# Mutating a nanobody against a sulfate transporter STAS domain

The target is the STAS domain of probable sulfate transporter 3.5 from Arabidopsis thaliana.

Target sequence: QYPASEEMLGYIILQLGSPVFFANSTYVRERILRWIRDEPEAIEFLLLDLSGVSTIDMTGMETLLEIQRILGSKNIKMVIINPRFEVLEKMMLSHFVEKIGKEYMFLSIDDAVQAC

Starting nanobody, numbered sequentially along the chain: QVQLQESGGGLVQAGGSLRLSCTTSGFPFSLAIMSWFRQAPGEEREFVGAINPDGDSTDYADSVKGRFTISRDNAKNTFYLQMNSLKTEDTAVYYCAALFLATSGLDRPENYHYWGQGTQVTVSS

Predicted structure:
Amino acid sequence: QYPASEEMLGYIILQLGSPVFFANSTYVRERILRWIRDEPEAIEFLLLDLSGVSTIDMTGMETLLEIQRILGSKNIKMVIINPRFEVLEKMMLSHFVEKIGKEYMFLSIDDAVQAC
Amino acid sequence: QVQLQESGGGLVQAGGSLRLSCTTSGFPFSLAIMSWFRQAPGEEREFVGAINPDGDSTDYADSVKGRFTISRDNAKNTFYLQMNSLKTEDTAVYYCAALFLATSGLDRPENYHYWGQGTQVTVSS
């Protein structure tokens, strides 16, 4: 029985498997937005799993903020999970954490699900 | 540039009190779990206590509960350790450390992302 997982039916998890750089940020944005558009059920949360992301640059972070803004206009909250420390450090020092909101960042999916 | 600077260490007699400060810059202090660790010569770093980013939850090692109090002032980017009823076994170098986004493992030094240089506390009998 998964009563907690049924309570989270309004979310999807998308794992990113490569660095988010200037060269691929448009692809990352378009893939995420297309997946959300094509989702047949209403969702409240997108859990973006960064465990496969070894590095990120300023363009990559700005792309994530743009995606958050677009999803916010659709009442979808973007949640970051599993950032590696090198990525998290860049996010902290560039003030990305403040811009996206620390309440939407977690080290594990369990912590994110518990908070949502 | 990330900086964590401890101050307030010194020599004190057993039964006395001492207040340590950790002044920080170069990172978002209000996002950090802040912790004190200590290390006596020849020993591993030992967890003393931690305080969450908002300052409303603290955790302490059993050896210091009731004697030590941790607090923080996010407006000043400063983190404190009030040590009362000091014992000779409290003699150590005290380090402040910062950890982000964690919900467990606060007592493990290897989990901490930034460290200060330490301040010596010596408790004489």

All structures and binding effects described here are computational estimates, and confirming them would take experiments.

## Trial 1: p.His113Asp

In the binder's CDR3, His113 becomes a negatively charged aspartate. The starting design, our first template, cannot be placed reliably on the target, so the histidine has no assignable partners. The calculation rates both designs equally poorly. The mutant's position is also uncertain, and the template stays.

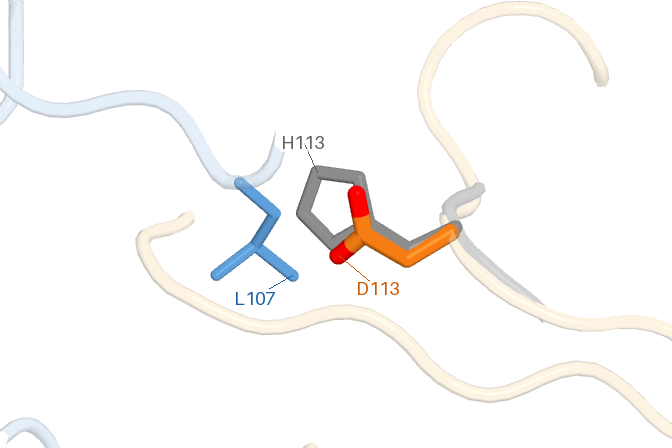
Close-up of p.His113Asp near target Leu107, with the old binder laid onto the new pose, the old side chain gray, the new one orange and the target blue. Each close-up shows one of several predicted models, with close polar atoms joined by dashes; the text counts only contacts that most of the models share.

## Trial 2: p.Asp56Ser

Binder Asp56, a CDR2 residue whose contacts are unknown, becomes serine. The mutation is neither favored nor disfavored by the calculation. Removing this charge leaves the binding mode unresolved, so Asp56 is retained.

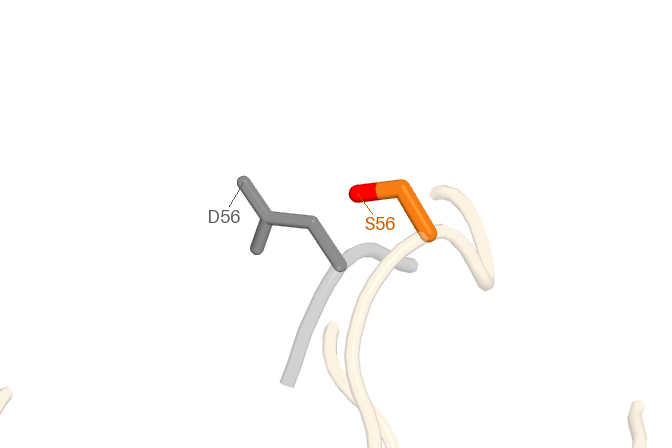
Close-up of p.Asp56Ser, with no target residue near enough to draw.

## Trial 3: p.Thr103Lys and p.Tyr114Lys

Lysines replace the binder's Thr103 and Tyr114, both in CDR3 and both without established partners. By the calculation, the pair fares just as poorly as the template. No dependable complex emerges, and the pair is dropped, although this says little about either mutation alone.

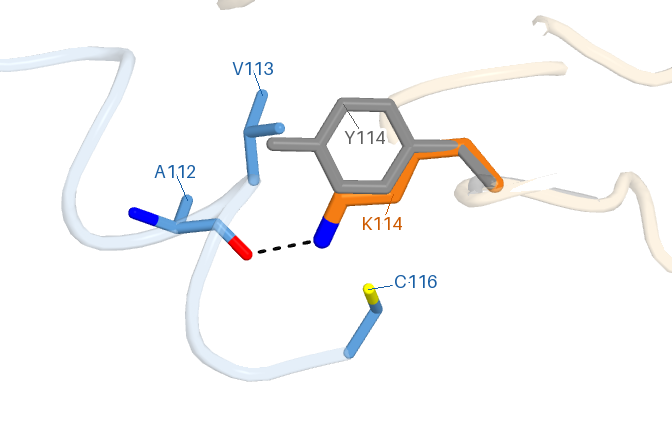
The p.Tyr114Lys site with target Ala112, Val113 and Cys116, the old binder overlaid on the new pose.

## Trial 4: p.Leu101Ala

Binder Leu101 in CDR3, also without defined contacts, is trimmed to alanine. The calculation has no preference, and the template stands. Since neither design docks convincingly, the comparison cannot tell us whether leucine would be useful in a formed interface.

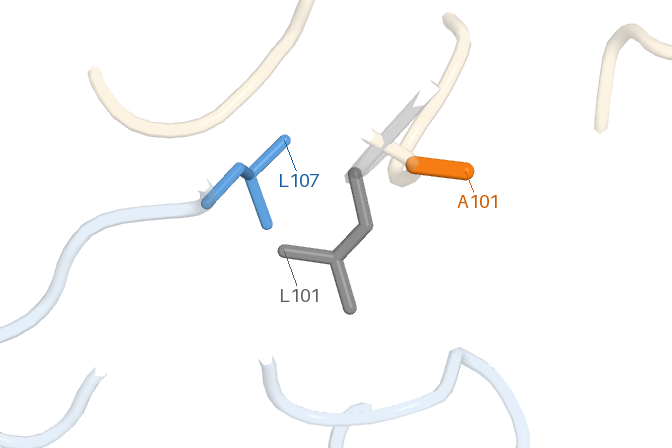
The p.Leu101Ala site with target Leu107, the old binder overlaid on the new pose.

## Trial 5: p.Thr103Lys

Binder Thr103, with no partners assigned, becomes lysine while binder Tyr114 is left in place. This mutation is favored by the calculation and enters the template.

The new lysine rests against target Phe106 and Asp111. Its hydrocarbon stem may suit the aromatic ring and its charge the nearby acid, though no salt bridge is identified. Trial 3 differs only by p.Tyr114Lys, which evidently cancels the benefit.

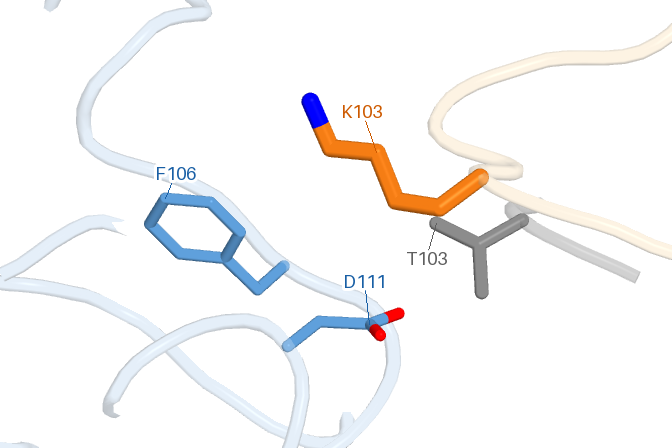
Close-up of p.Thr103Lys with target Phe106 and Asp111.

## Trial 6: p.Ala102Gln and p.Gly105Arg

Two small CDR3 residues are enlarged. Binder Ala102 only grazes target Leu107, and binder Gly105 makes no persistent contact. The pair is strongly disfavored by the calculation.

The nanobody no longer has a reliable placement. Added bulk or charge around binder Lys103 might disturb the loop, but this trial cannot separate the two mutations. The template is unchanged.

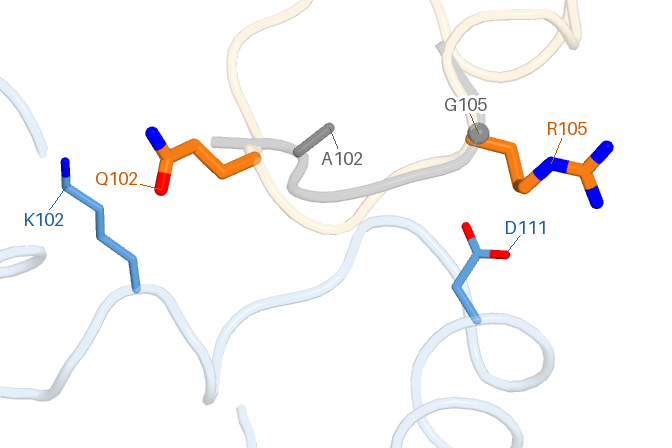
The p.Ala102Gln and p.Gly105Arg sites with target Lys102 and Asp111, the old binder overlaid on the new pose.

## Trial 7: p.Lys103Thr and p.Gly105Arg

Binder Lys103, which lies against target Phe106 and Asp111, reverts to threonine, while binder Gly105, lacking a steady partner, becomes arginine. The calculation strongly favors this combination, making it the template.

Binder Thr103 touches target Leu107 and hydrogen-bonds to target Asp111. Elsewhere, binder Pro53 gains contact with target Lys102, and binder Leu101 with target Pro83 and Phe106.

This design differs from the start only by p.Gly105Arg, so that mutation accounts for the advance over the start. Yet the arginine makes no lasting target contact. One possible explanation is indirect: replacing a flexible glycine may steer CDR3 toward a shape that presents its neighbors well, at least with threonine at binder position 103.

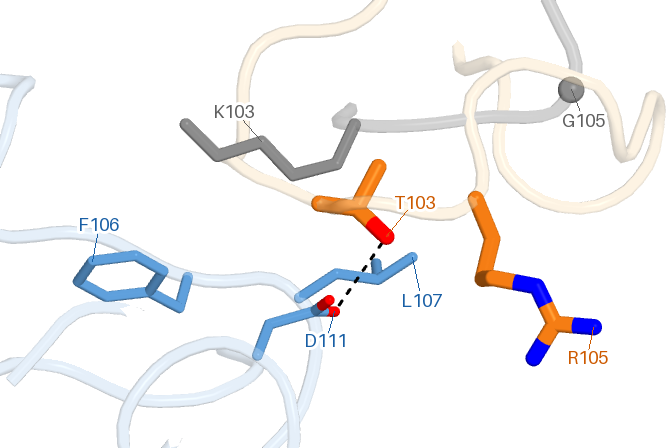
Close-up of p.Lys103Thr and p.Gly105Arg with target Phe106, Leu107 and Asp111.

## Trial 8: p.Phe100Met and p.Leu101Val

Two CDR3 residues are exchanged for other hydrophobic ones. Binder Phe100 leans on target Met92, and binder Leu101 nestles among target Pro83, Leu88, Met105, Phe106 and Leu107. The mutant is disfavored by a wide margin in the calculation and is discarded.

No trustworthy complex remains. Valine is shorter than leucine and branches nearer the backbone, while methionine lacks phenylalanine's flat ring. Either change could spoil the fit even though both preserve hydrophobicity.

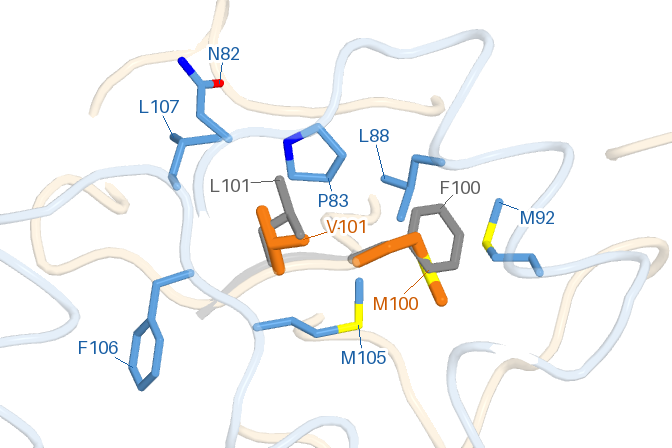
Close-up of p.Phe100Met and p.Leu101Val with target residues including Pro83, Leu88, Met92 and Phe106.

## Trial 9: p.Ser104Arg

Arginine replaces binder Ser104 in CDR3, which hydrogen-bonds to target Asp111 through both backbone and side chain. The calculation heavily disfavors the mutation, so serine stays.

The binding mode becomes uncertain. Arginine might seem a natural partner for aspartate, but it is probably too long to reproduce serine's close hydrogen-bonding geometry.

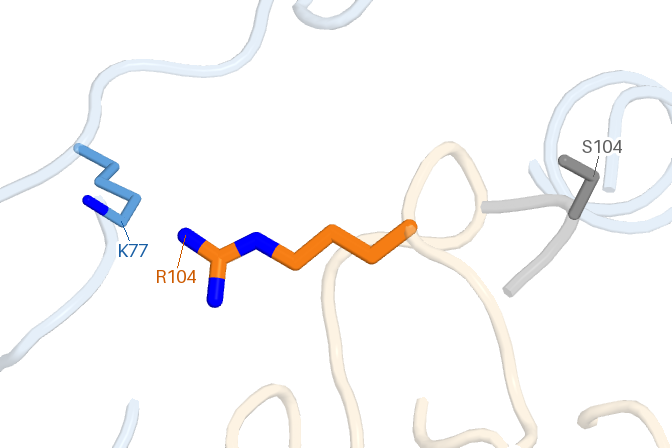
The p.Ser104Arg site with target Lys77, the old binder overlaid on the new pose.

## Trial 10: p.Leu31Val

In CDR1, binder Leu31 contacts Val97 and Glu98 on a target helix and is shortened to valine. The calculation finds little to choose between them, and the template keeps leucine.

Valine holds both contacts and also touches target Lys102. Binder His113 gains contact with target Leu88, and binder Tyr114 with target Met92. These additions bring no clear predicted gain, and the site appears to accept either aliphatic residue.

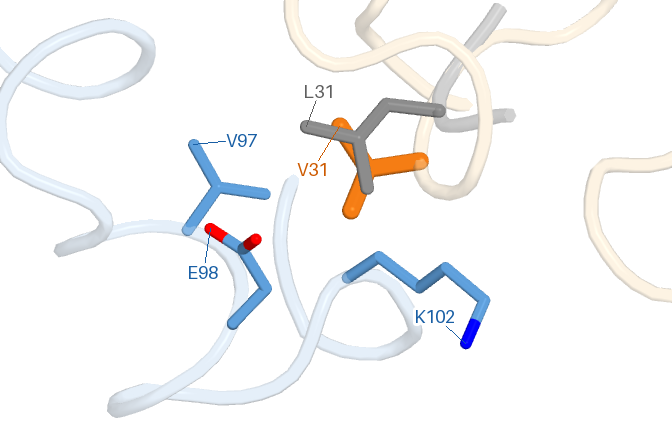
Close-up of p.Leu31Val with target Val97, Glu98 and Lys102.

## Trial 11: p.Asp54Phe

Binder Asp54 in CDR2, which just brushes target Lys102, becomes phenylalanine. The change is disfavored by the calculation and is not kept.

The ring finds no steady partner, and binder Pro53 loses its contact with target Lys102. Binder Phe100 gains packing against target Phe85 and a backbone hydrogen bond to target Lys102, apparently without compensating. A plausible reading is that the acid helps hold CDR2 near the lysine, since opposite charges attract even without close packing.

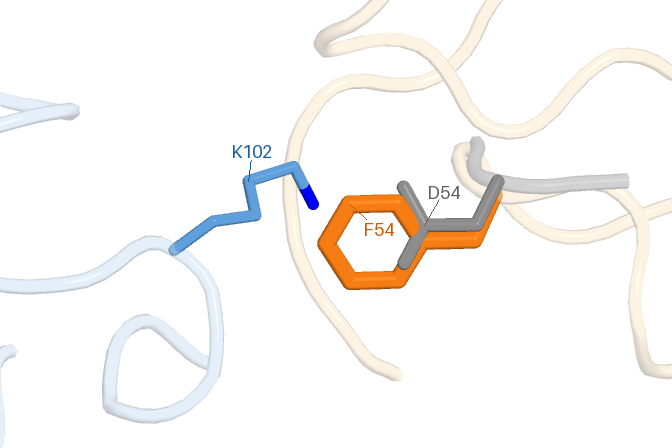
Close-up of p.Asp54Phe with target Lys102.

## Trial 12: p.Thr103Trp

Tryptophan replaces binder Thr103, which touches target Leu107 and hydrogen-bonds to target Asp111. The result is sharply disfavored by the calculation, leaving the template as it is.

The mutant cannot be docked with confidence. The large indole probably cannot fit where threonine offers both a methyl group and a hydroxyl in little space.

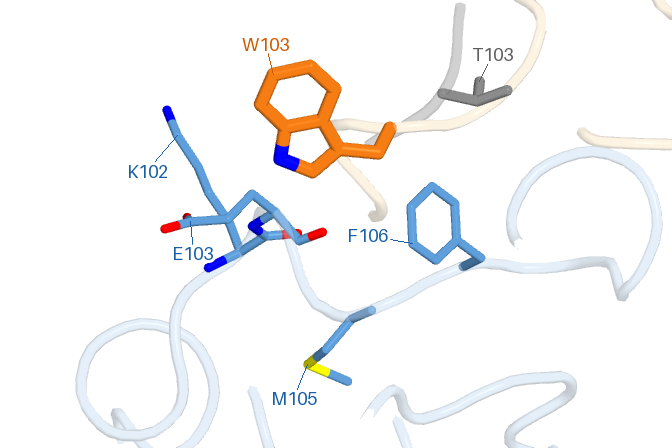
The p.Thr103Trp site with target Lys102, Glu103, Met105 and Phe106, the old binder overlaid on the new pose.

## Trial 13: p.Leu101Tyr and p.Ser104Thr

Binder Leu101, seated in the hydrophobic patch around target Leu88 and Phe106, becomes tyrosine. Binder Ser104, bonded to target Asp111, becomes threonine. Together they are strongly disfavored by the calculation, and neither is carried forward.

Again the placement is unreliable. Tyrosine may be too large and polar for the patch, or threonine's extra methyl may crowd the loop. Neither is tested alone, so the cause stays open.

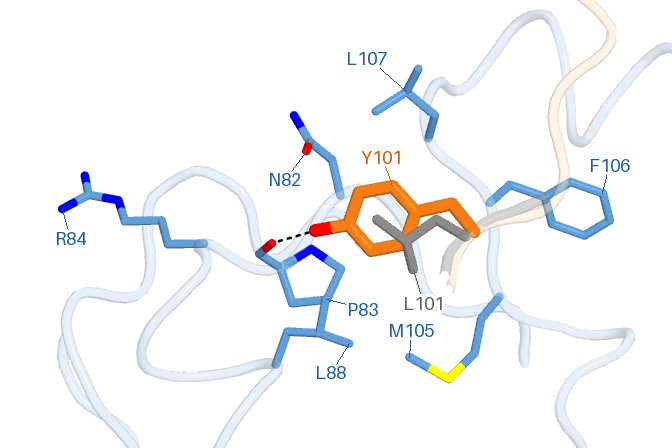
Close-up of p.Leu101Tyr with target residues including Pro83, Leu88, Met105, Phe106 and Leu107.

## Trial 14: p.Thr103Lys

Binder Thr103, the partner of target Leu107 and Asp111, becomes lysine, now with binder Arg105 present. The calculation strongly disfavors it, and threonine remains.

The mutation that helps in trial 5 here leaves no credible complex. The backgrounds differ only at binder position 105, so Lys103 and Arg105 appear incompatible, perhaps because nearby positive charges distort the loop. The design in trial 6 carries the same pair.

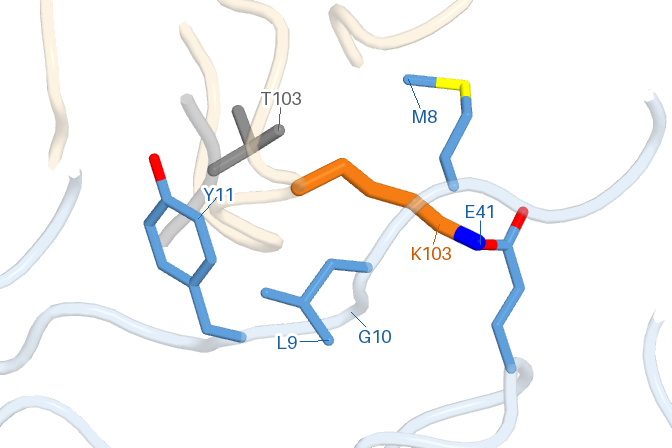
The p.Thr103Lys site with target Met8, Leu9, Gly10, Tyr11 and Glu41, the old binder overlaid on the new pose.

## Trial 15: p.Ala102Gln

Glutamine replaces binder Ala102 in CDR3, which contacts target Phe106 and forms backbone-to-backbone hydrogen bonds with target Met105 and Leu107. The calculation favors the mutation, and it joins the template.

Glutamine preserves those interactions, lies against target Glu103, and hydrogen-bonds to the backbone of target Lys102 and Glu103. Its amide likely helps by reaching polar groups that alanine cannot. The design in trial 6 differs only in having binder Lys103, which supports the inference that its trouble lies with the lysine and arginine pairing.

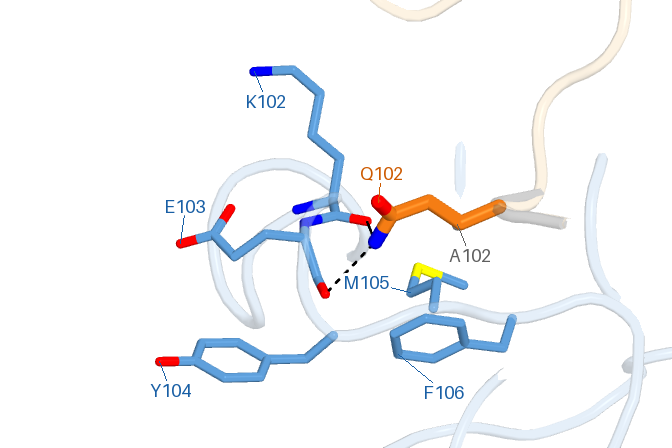
Close-up of p.Ala102Gln with target Lys102, Glu103, Tyr104, Met105 and Phe106.

## The resulting design and what the target wants

The best design comes from trial 15. It carries p.Ala102Gln and p.Gly105Arg and is strongly favored over the start by the calculation, with a confidently predicted interface.

Final sequence: QVQLQESGGGLVQAGGSLRLSCTTSGFPFSLAIMSWFRQAPGEEREFVGAINPDGDSTDYADSVKGRFTISRDNAKNTFYLQMNSLKTEDTAVYYCAALFLQTSRLDRPENYHYWGQGTQVTVSS

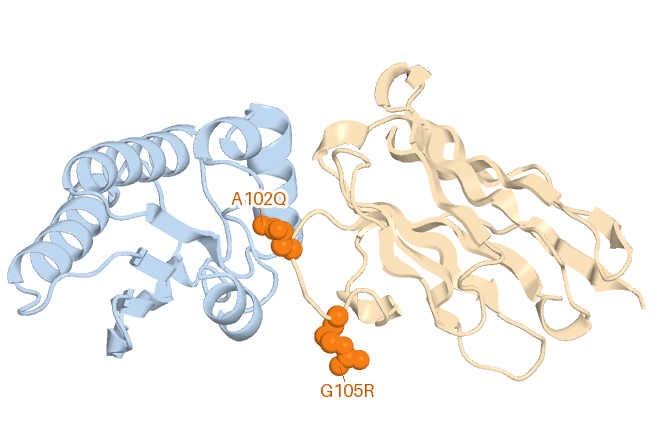
The whole final complex, with the target pale blue, the binder pale orange and the side chains changed by p.Ala102Gln and p.Gly105Arg as orange spheres.

The predictions favor a CDR3 that runs along the target loop from Lys102 to Leu107. Binder Leu101 fills the hydrophobic patch, with binder Phe100 beside it on target Met92. Glutamine at binder position 102 adds side-chain hydrogen bonds to the backbone pairing, and the binder's small hydroxyl residues, Thr103 and Ser104, engage target Asp111. Arginine is preferred to glycine at binder position 105 when Thr103 accompanies it, for reasons the contacts do not establish.

Around this core, the model places binder Pro53 against target Lys102 and binder Asp54 in a salt bridge with it. Leucine or valine serves at binder position 31. Binder Pro28 meets target Met92, and binder Asn111 meets target Leu107. Binder His113 and Tyr114 lie against target Phe85, with the tyrosine also hydrogen-bonding to target Glu89.

On the binder, the predictions argue against tryptophan at 103, arginine at 104, phenylalanine at 54, and Lys103 together with Arg105. Lysine at 114 erases a gain in the one background tested. Both double mutations that replace Leu101 in the formed interface are strongly disfavored, so keeping that leucine is the cautious choice.